# Reshaping a minibinder against a Marseilleviridae DUF1868 protein

The starting design is a 63-residue minibinder that lays three β-strands against helices and loops of a DUF1868 domain-containing protein from Marseilleviridae. Every structure and outcome here is a model's prediction rather than an experimental finding.

Target sequence: MMKISQDGIYQPFYGVTVLSKNLDKETFLIEEEIWKSSLSSAFSPLPFESYHMTVFDLVVPENSQTKEKFGNFLSQNRVLLNKIAQECQKEREFVARLKRIYWTKGTLGIELEPCFDRRIRERISKRAGIKDNLGYTFHMTLAYRYKDRVLSEQEIESLKKVIRRVFPSGFAKFERPKLHMFESMREFICCE

Starting binder: MILVDSDGKEWHVAYLRAVYRSGTKKAVIFLRFVSGDDVKNYVLEMPREEARELARAVRRAVQ

Here is the predicted structure of the unmutated complex.
């Protein structure tokens, strides 16, 4: 299963997750900068409206990667998902410190340190029967890679300047955690 | 969607996204055209009213 094609097209990819949408108002400038720079030769920028921090990844069902099968998965797990959503309703909006820009073979993003109580992860872990990874690194993904080429530190300098402009305090604002479903990486739909 | 350039080369649109920016009152369209291994990325920017006229023109043409 591929999140993005070799032409940089986001593909069908179905799942559920707990995430917090970014609330900062100038994040369009980040998406625009990636498009305008050499980074777009290797990455497809995500829509700025989709920017978020994942709080807890839920399982992506490999056997449910069609729209029909995913609909069945959601129906079969409705009670569980509702309980996870109820845990999220106890939370509040928060800020996260921007630590660094990073890139991997798969993504370009910002590593984050959120100012919130991580015990929500423990509560979700218990409800879902999914192990809580205590070493999980929080982040905000900006783009997915579609070309495997080496990036230089120089190539990200303009993006760094835009990020400092968008987040002048060094912190990003996020909604409270909420349950979301997705049918591609480009858009996350709140289940509430 | 296929774009044919002046040399007859065919490009397909691999990515298209439009955003309205209220702060600048402009529509911004992000485009990626692909032809074989060649990729061209563009940012097209237009005032709100030009974007509305484009949308109306396309709508009229397909009615």

Binder Tyr15, Phe30, Arg32, Asn41 and Val43 surround the target's Trp35. Nearby, binder Arg17 forms salt bridges with target Glu31 and Glu49, while binder Val19 rests against target Phe28 and Phe48. Each trial mutates the best design so far, called the incumbent.

## Trial 1: A14K, R17K, D37Q

Problem: What do two strand lysines and a loop glutamine do?

Solution: The variant badly underperforms the starting design in silico. Binder Ala14 originally touches target Ile9, and binder Arg17 bridges two glutamates. Lysine keeps that charge but lacks arginine's broad hydrogen-bonding head, which may matter, though the variant cannot be placed reliably enough to tell.

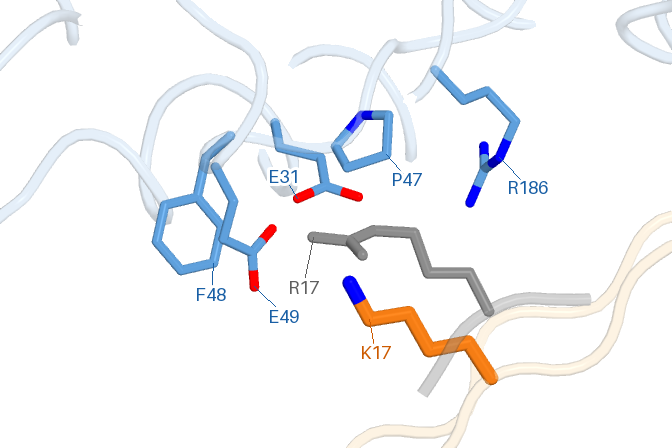
R17K, with the old side chain gray, the new one orange, and target residues including Glu31, Pro47 and Glu49 blue. The close-ups each come from a single predicted structure, whose polar contacts are dashed; the text follows the consensus of the predictions, so the two can differ.

## Trial 2: A14W, R32E

Problem: How does a larger residue at 14 fare alongside a charge reversal at 32?

Solution: The pair is predicted to diminish binding sharply, leaving no dependable complex. Binder Arg32 normally hydrogen-bonds to the backbone of target Ser40 and Phe43, as well as to target Ser44 and Tyr146. Glutamate cannot replace it as a donor, and tryptophan may also crowd target Ile9.

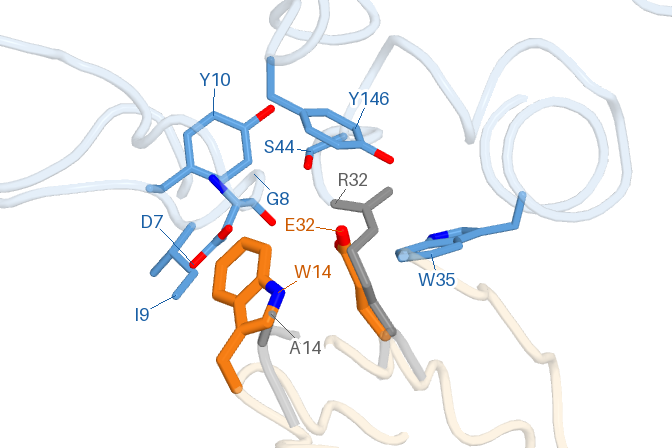
R32E and A14W laid onto the earlier design's pose, beside target Ile9, Trp35, Ser44 and Tyr146.

## Trial 3: R21H, F30Y

Problem: What follows from a loop histidine and a hydroxyl on ring 30?

Solution: This design outperforms the start in silico and becomes the incumbent. Binder Tyr30 leaves target Phe28 but stays against target Glu31, Glu32 and Trp35, a partly polar patch that may suit tyrosine. Binder His21 keeps target Phe28 while giving up the salt bridge to target Glu26. Elsewhere, binder Glu45 pairs with target Lys36, and binder Thr24 replaces Val19 and Val28 against target Phe28.

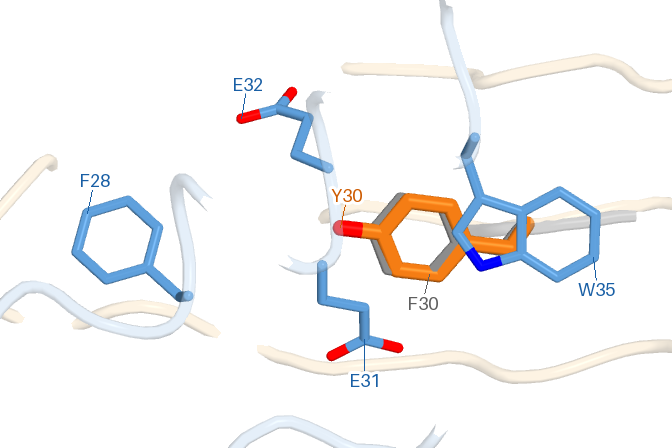
F30Y among target Phe28, Glu31, Glu32 and Trp35.

## Trial 4: Y15F, V43T

Problem: What if position 15 loses a hydroxyl and position 43 gains one?

Solution: The variant underperforms the incumbent in silico. Binder Phe15 still meets target Trp35 but loses tyrosine's hydrogen bond to target Arg186. The more polar binder Thr43 keeps target Lys36 and lets go of Trp35. Either loss could matter, despite a new backbone hydrogen bond from binder Tyr42 to that tryptophan.

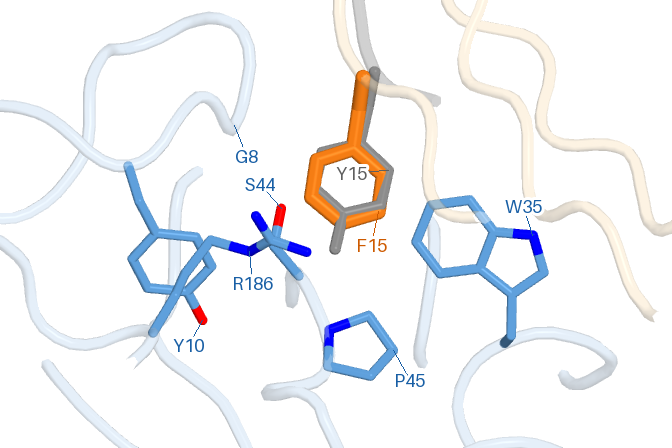
Y15F near target Tyr10, Trp35, Pro45 and Arg186.

## Trial 5: V19T, Y20F, S22P

Problem: How does the design respond to three mutations where the second strand runs into a loop?

Solution: Together they are predicted to boost binding, and all are kept. Binder Thr19, shaped much like valine, stays on target Phe48 and adds a hydrogen bond to target Glu49. At two previously unengaged positions, binder Pro22 meets target Phe28 and binder Phe20 grazes target Phe48. Binder His21 also reaches target Glu32.

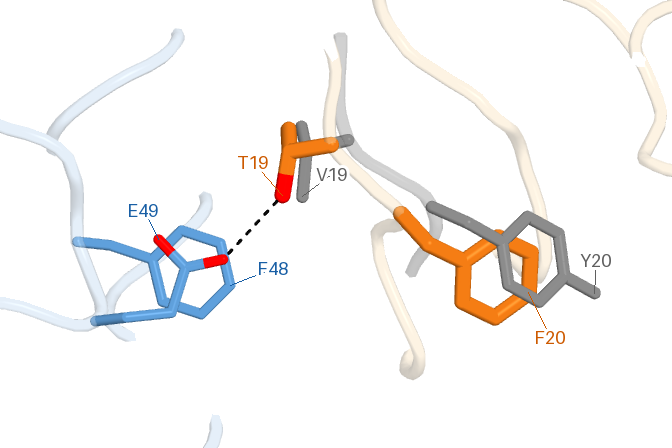
V19T and Y20F beside target Phe48 and Glu49.

## Trial 6: Y15F, S35R, V62A

Problem: What happens when Y15F accompanies two mutations outside the interface?

Solution: In silico, the combination underperforms. Binder Phe15 retains target Trp35, loses target Tyr10, and rests against target Arg186 without the hydrogen bond. Binder Val43 slips off Trp35, while binder Asp37 gains a backbone hydrogen bond to target Lys147. Neither binder Arg35 nor Ala62 holds a lasting contact, so their share is unclear.

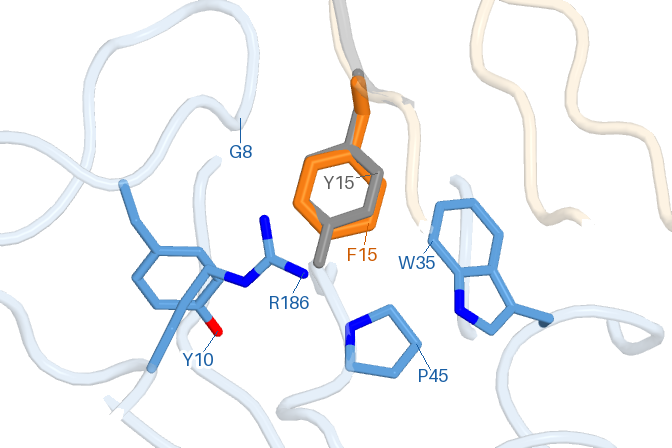
Y15F with target Gly8, Tyr10, Trp35 and Arg186.

## Trial 7: V13L, Y15F

Problem: And if Y15F comes with a leucine on its own strand?

Solution: This pair outperforms the incumbent in silico and is carried forward. Binder Phe15 trades target Tyr10 for Ile9 and lies against target Trp35 and Arg186, so the hydrogen bond appears dispensable. Binder position 13 has no stable contact before or after. Accompanying mutations seem to decide how Y15F fares, and the contacts do not fully explain why.

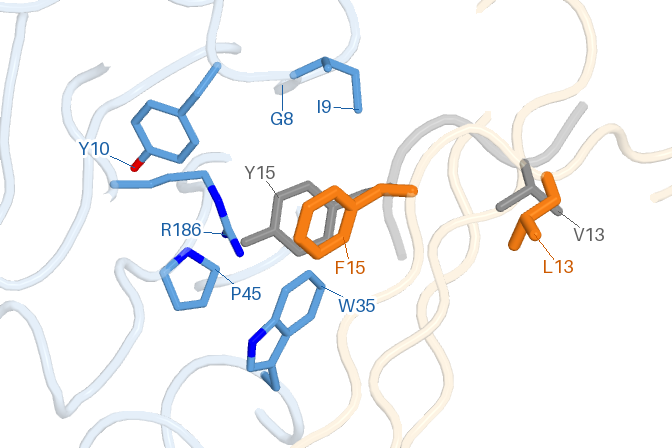
Y15F and V13L, with target Ile9, Tyr10, Trp35 and Arg186.

## Trial 8: A14L, F20M, D37E

Problem: What comes of lengthening side chains 14 and 37 and replacing ring 20 with methionine?

Solution: The set is predicted to boost binding, giving a new incumbent. Where binder Ala14 only brushes target Ile9, Leu14 settles against both Ile9 and Asp7, plausibly burying more surface. Binder Met20 and Glu37 remain as marginal as their predecessors, and binder Pro22 gains target Phe48.

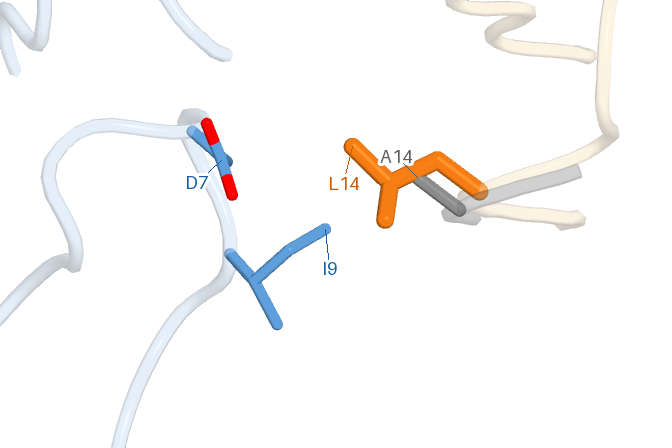
A14L beside target Asp7 and Ile9.

## Trial 9: P22H, Y30L, R32E

Problem: How do histidine, leucine and glutamate serve at three contact positions?

Solution: They underperform by a wide margin in silico, with no trustworthy placement on the target. The mutations remove binder Pro22 from two target phenylalanines, the Tyr30 ring from the target helix, and the hydrogen-bond donors of Arg32. Any of these could be responsible.

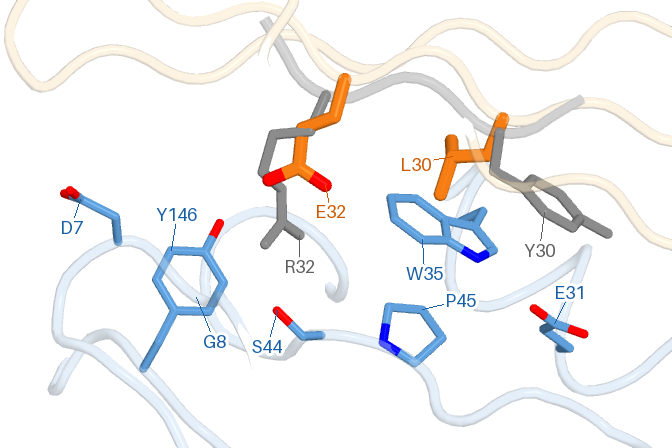
R32E and Y30L superimposed on the earlier design's pose, near target Glu31, Trp35, Ser44 and Tyr146.

## Trial 10: P22V, Y30L, R32V

Problem: What if the same three positions all carry branched, nonpolar side chains?

Solution: Predicted binding diminishes steeply, and the binding geometry is uncertain. Valine adds no negative charge, yet it cannot reproduce binder Arg32's hydrogen bonds to the backbone of target Gly8, Ser40 and Phe43. The other two mutations may contribute too.

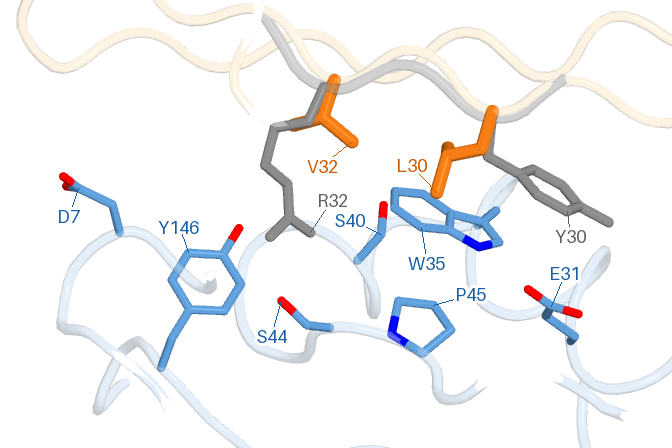
R32V and Y30L laid onto the earlier design's pose, with target Glu31, Trp35, Ser40 and Ser44.

## Trial 11: P22N, Y30W

Problem: What is the effect of a polar loop residue and a bigger ring at 30?

Solution: The variant heavily underperforms in silico and finds no reliable pose, even with binder Arg32 intact. Tryptophan may be too large for tyrosine's place beside target Trp35. Asparagine may loosen the loop or poorly replace proline against target Phe28 and Phe48.

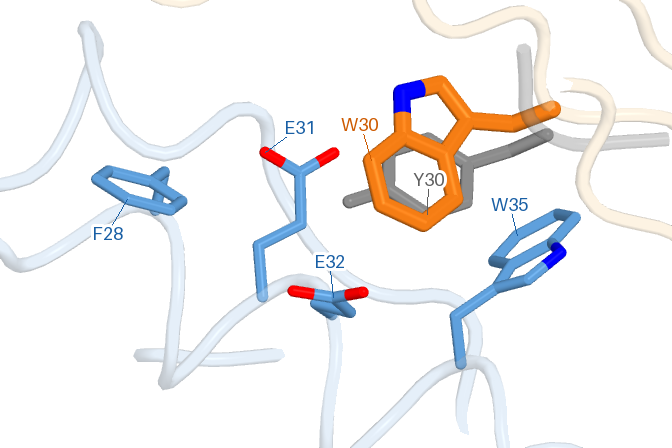
Y30W with target Phe28, Glu31, Glu32 and Trp35.

## Trial 12: T24W, L31V, V39K

Problem: How do three mutations around the interface rim play out?

Solution: They are predicted to diminish binding greatly. Binder Val39 only skims target Tyr146, whereas Lys39 lies against it and forms a salt bridge with target Asp7. However, binder position 24 loses target Phe28, and position 31 its faint touch on target Trp35. Binder Thr19, His21 and Arg32 also lose hold of target Phe48, Glu32 and Phe43, respectively, suggesting a disturbance that outweighs the new bridge.

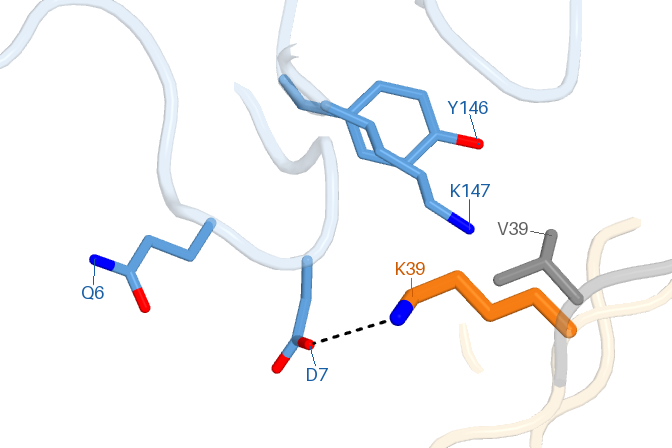
V39K near target Asp7, Tyr146 and Lys147.

## Trial 13: Y30M, V39Y, E45Y

Problem: What if tyrosine leaves position 30 and appears at 39 and 45?

Solution: The result underperforms severely in silico. Binder Met30 trades target Glu32 for Phe28, and binder Tyr39 hydrogen-bonds to target Asp7. Binder Tyr45 turns a like-charge pairing with target Glu32 into a hydrogen bond but forfeits the salt bridge to target Lys36. Binder Thr19 and Pro22 both leave target Phe48, so the gains may cost too much elsewhere.

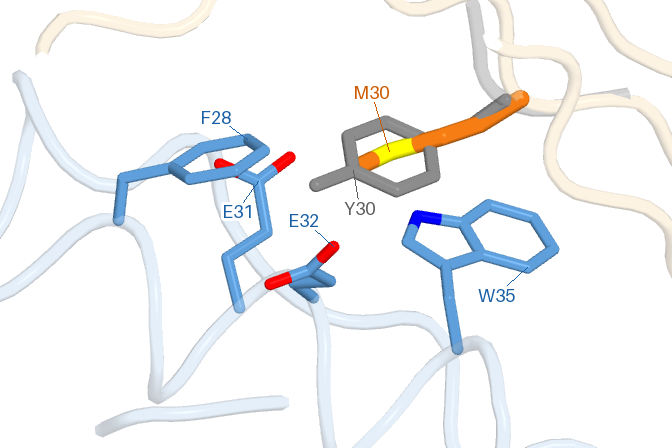
Y30M among target Phe28, Glu31, Glu32 and Trp35.

## Trial 14: F15E, R17E, R32E

Problem: How does the target receive three glutamates on the binding face?

Solution: The mutations are predicted to diminish binding drastically, and no credible complex emerges. In the incumbent's pose, binder Glu17 would face target Glu31 and Glu49, likely turning attraction into repulsion. The binder also sheds the Phe15 ring and Arg32 donors beside target Trp35.

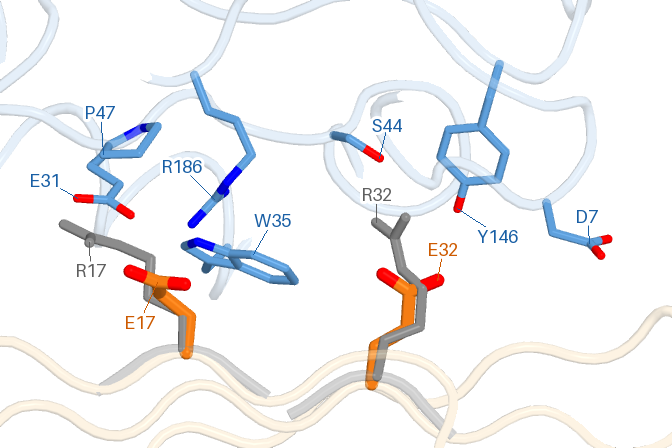
R32E and R17E overlaid on the earlier design's pose, with target Glu31, Trp35, Pro47 and Tyr146.

## Trial 15: Y30L, R32P

Problem: What do leucine and proline do within the third strand?

Solution: This design strongly underperforms in silico, and its position on the target is unresolved. Both replaced residues normally flank target Trp35. Proline lacks arginine's donors and tends to disrupt β-strands, so the fold itself may suffer.

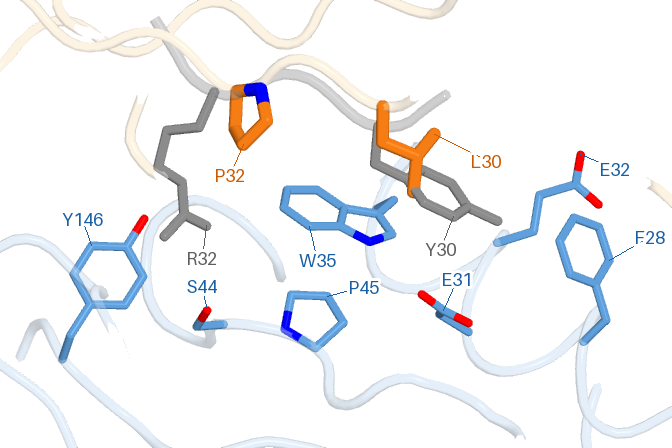
R32P and Y30L with target Glu31, Trp35, Ser44 and Tyr146.

## The resulting design

The best design comes from trial 8 and far outperforms the start in silico, with a confidently predicted interface. It carries V13L, A14L, Y15F, V19T, Y20M, R21H, S22P, F30Y and D37E.

Final binder: MILVDSDGKEWHLLFLRATMHPGTKKAVIYLRFVSGEDVKNYVLEMPREEARELARAVRRAVQ

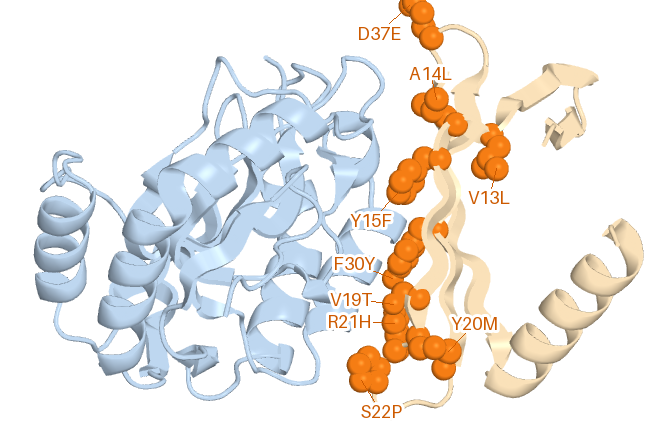
The final complex, with the target pale blue, the binder pale orange, and side chains that differ from the start as orange spheres.

## What this target wants

The predictions favor enclosing target Trp35 with aromatic rings at binder positions 15 and 30, supported by Asn41 and nonpolar Val43. They favor arginine at binder 32, donating hydrogen bonds to the target backbone, and at 17, pairing with target Glu31 and Glu49.

Around that core, they favor a medium hydrophobic residue at binder 14 for target Ile9, a small hydroxyl-bearing one at 19 for target Phe48 and Glu49, and the binder's His21, Pro22 and Thr24 loop over target Phe28.

Because the mutations come in groups, these individual preferences are inferences. With that caution, the predictions argue against replacing either arginine, putting an aliphatic side chain or tryptophan at 30, or gaining rim contacts at the expense of those with target Phe28 and Phe48.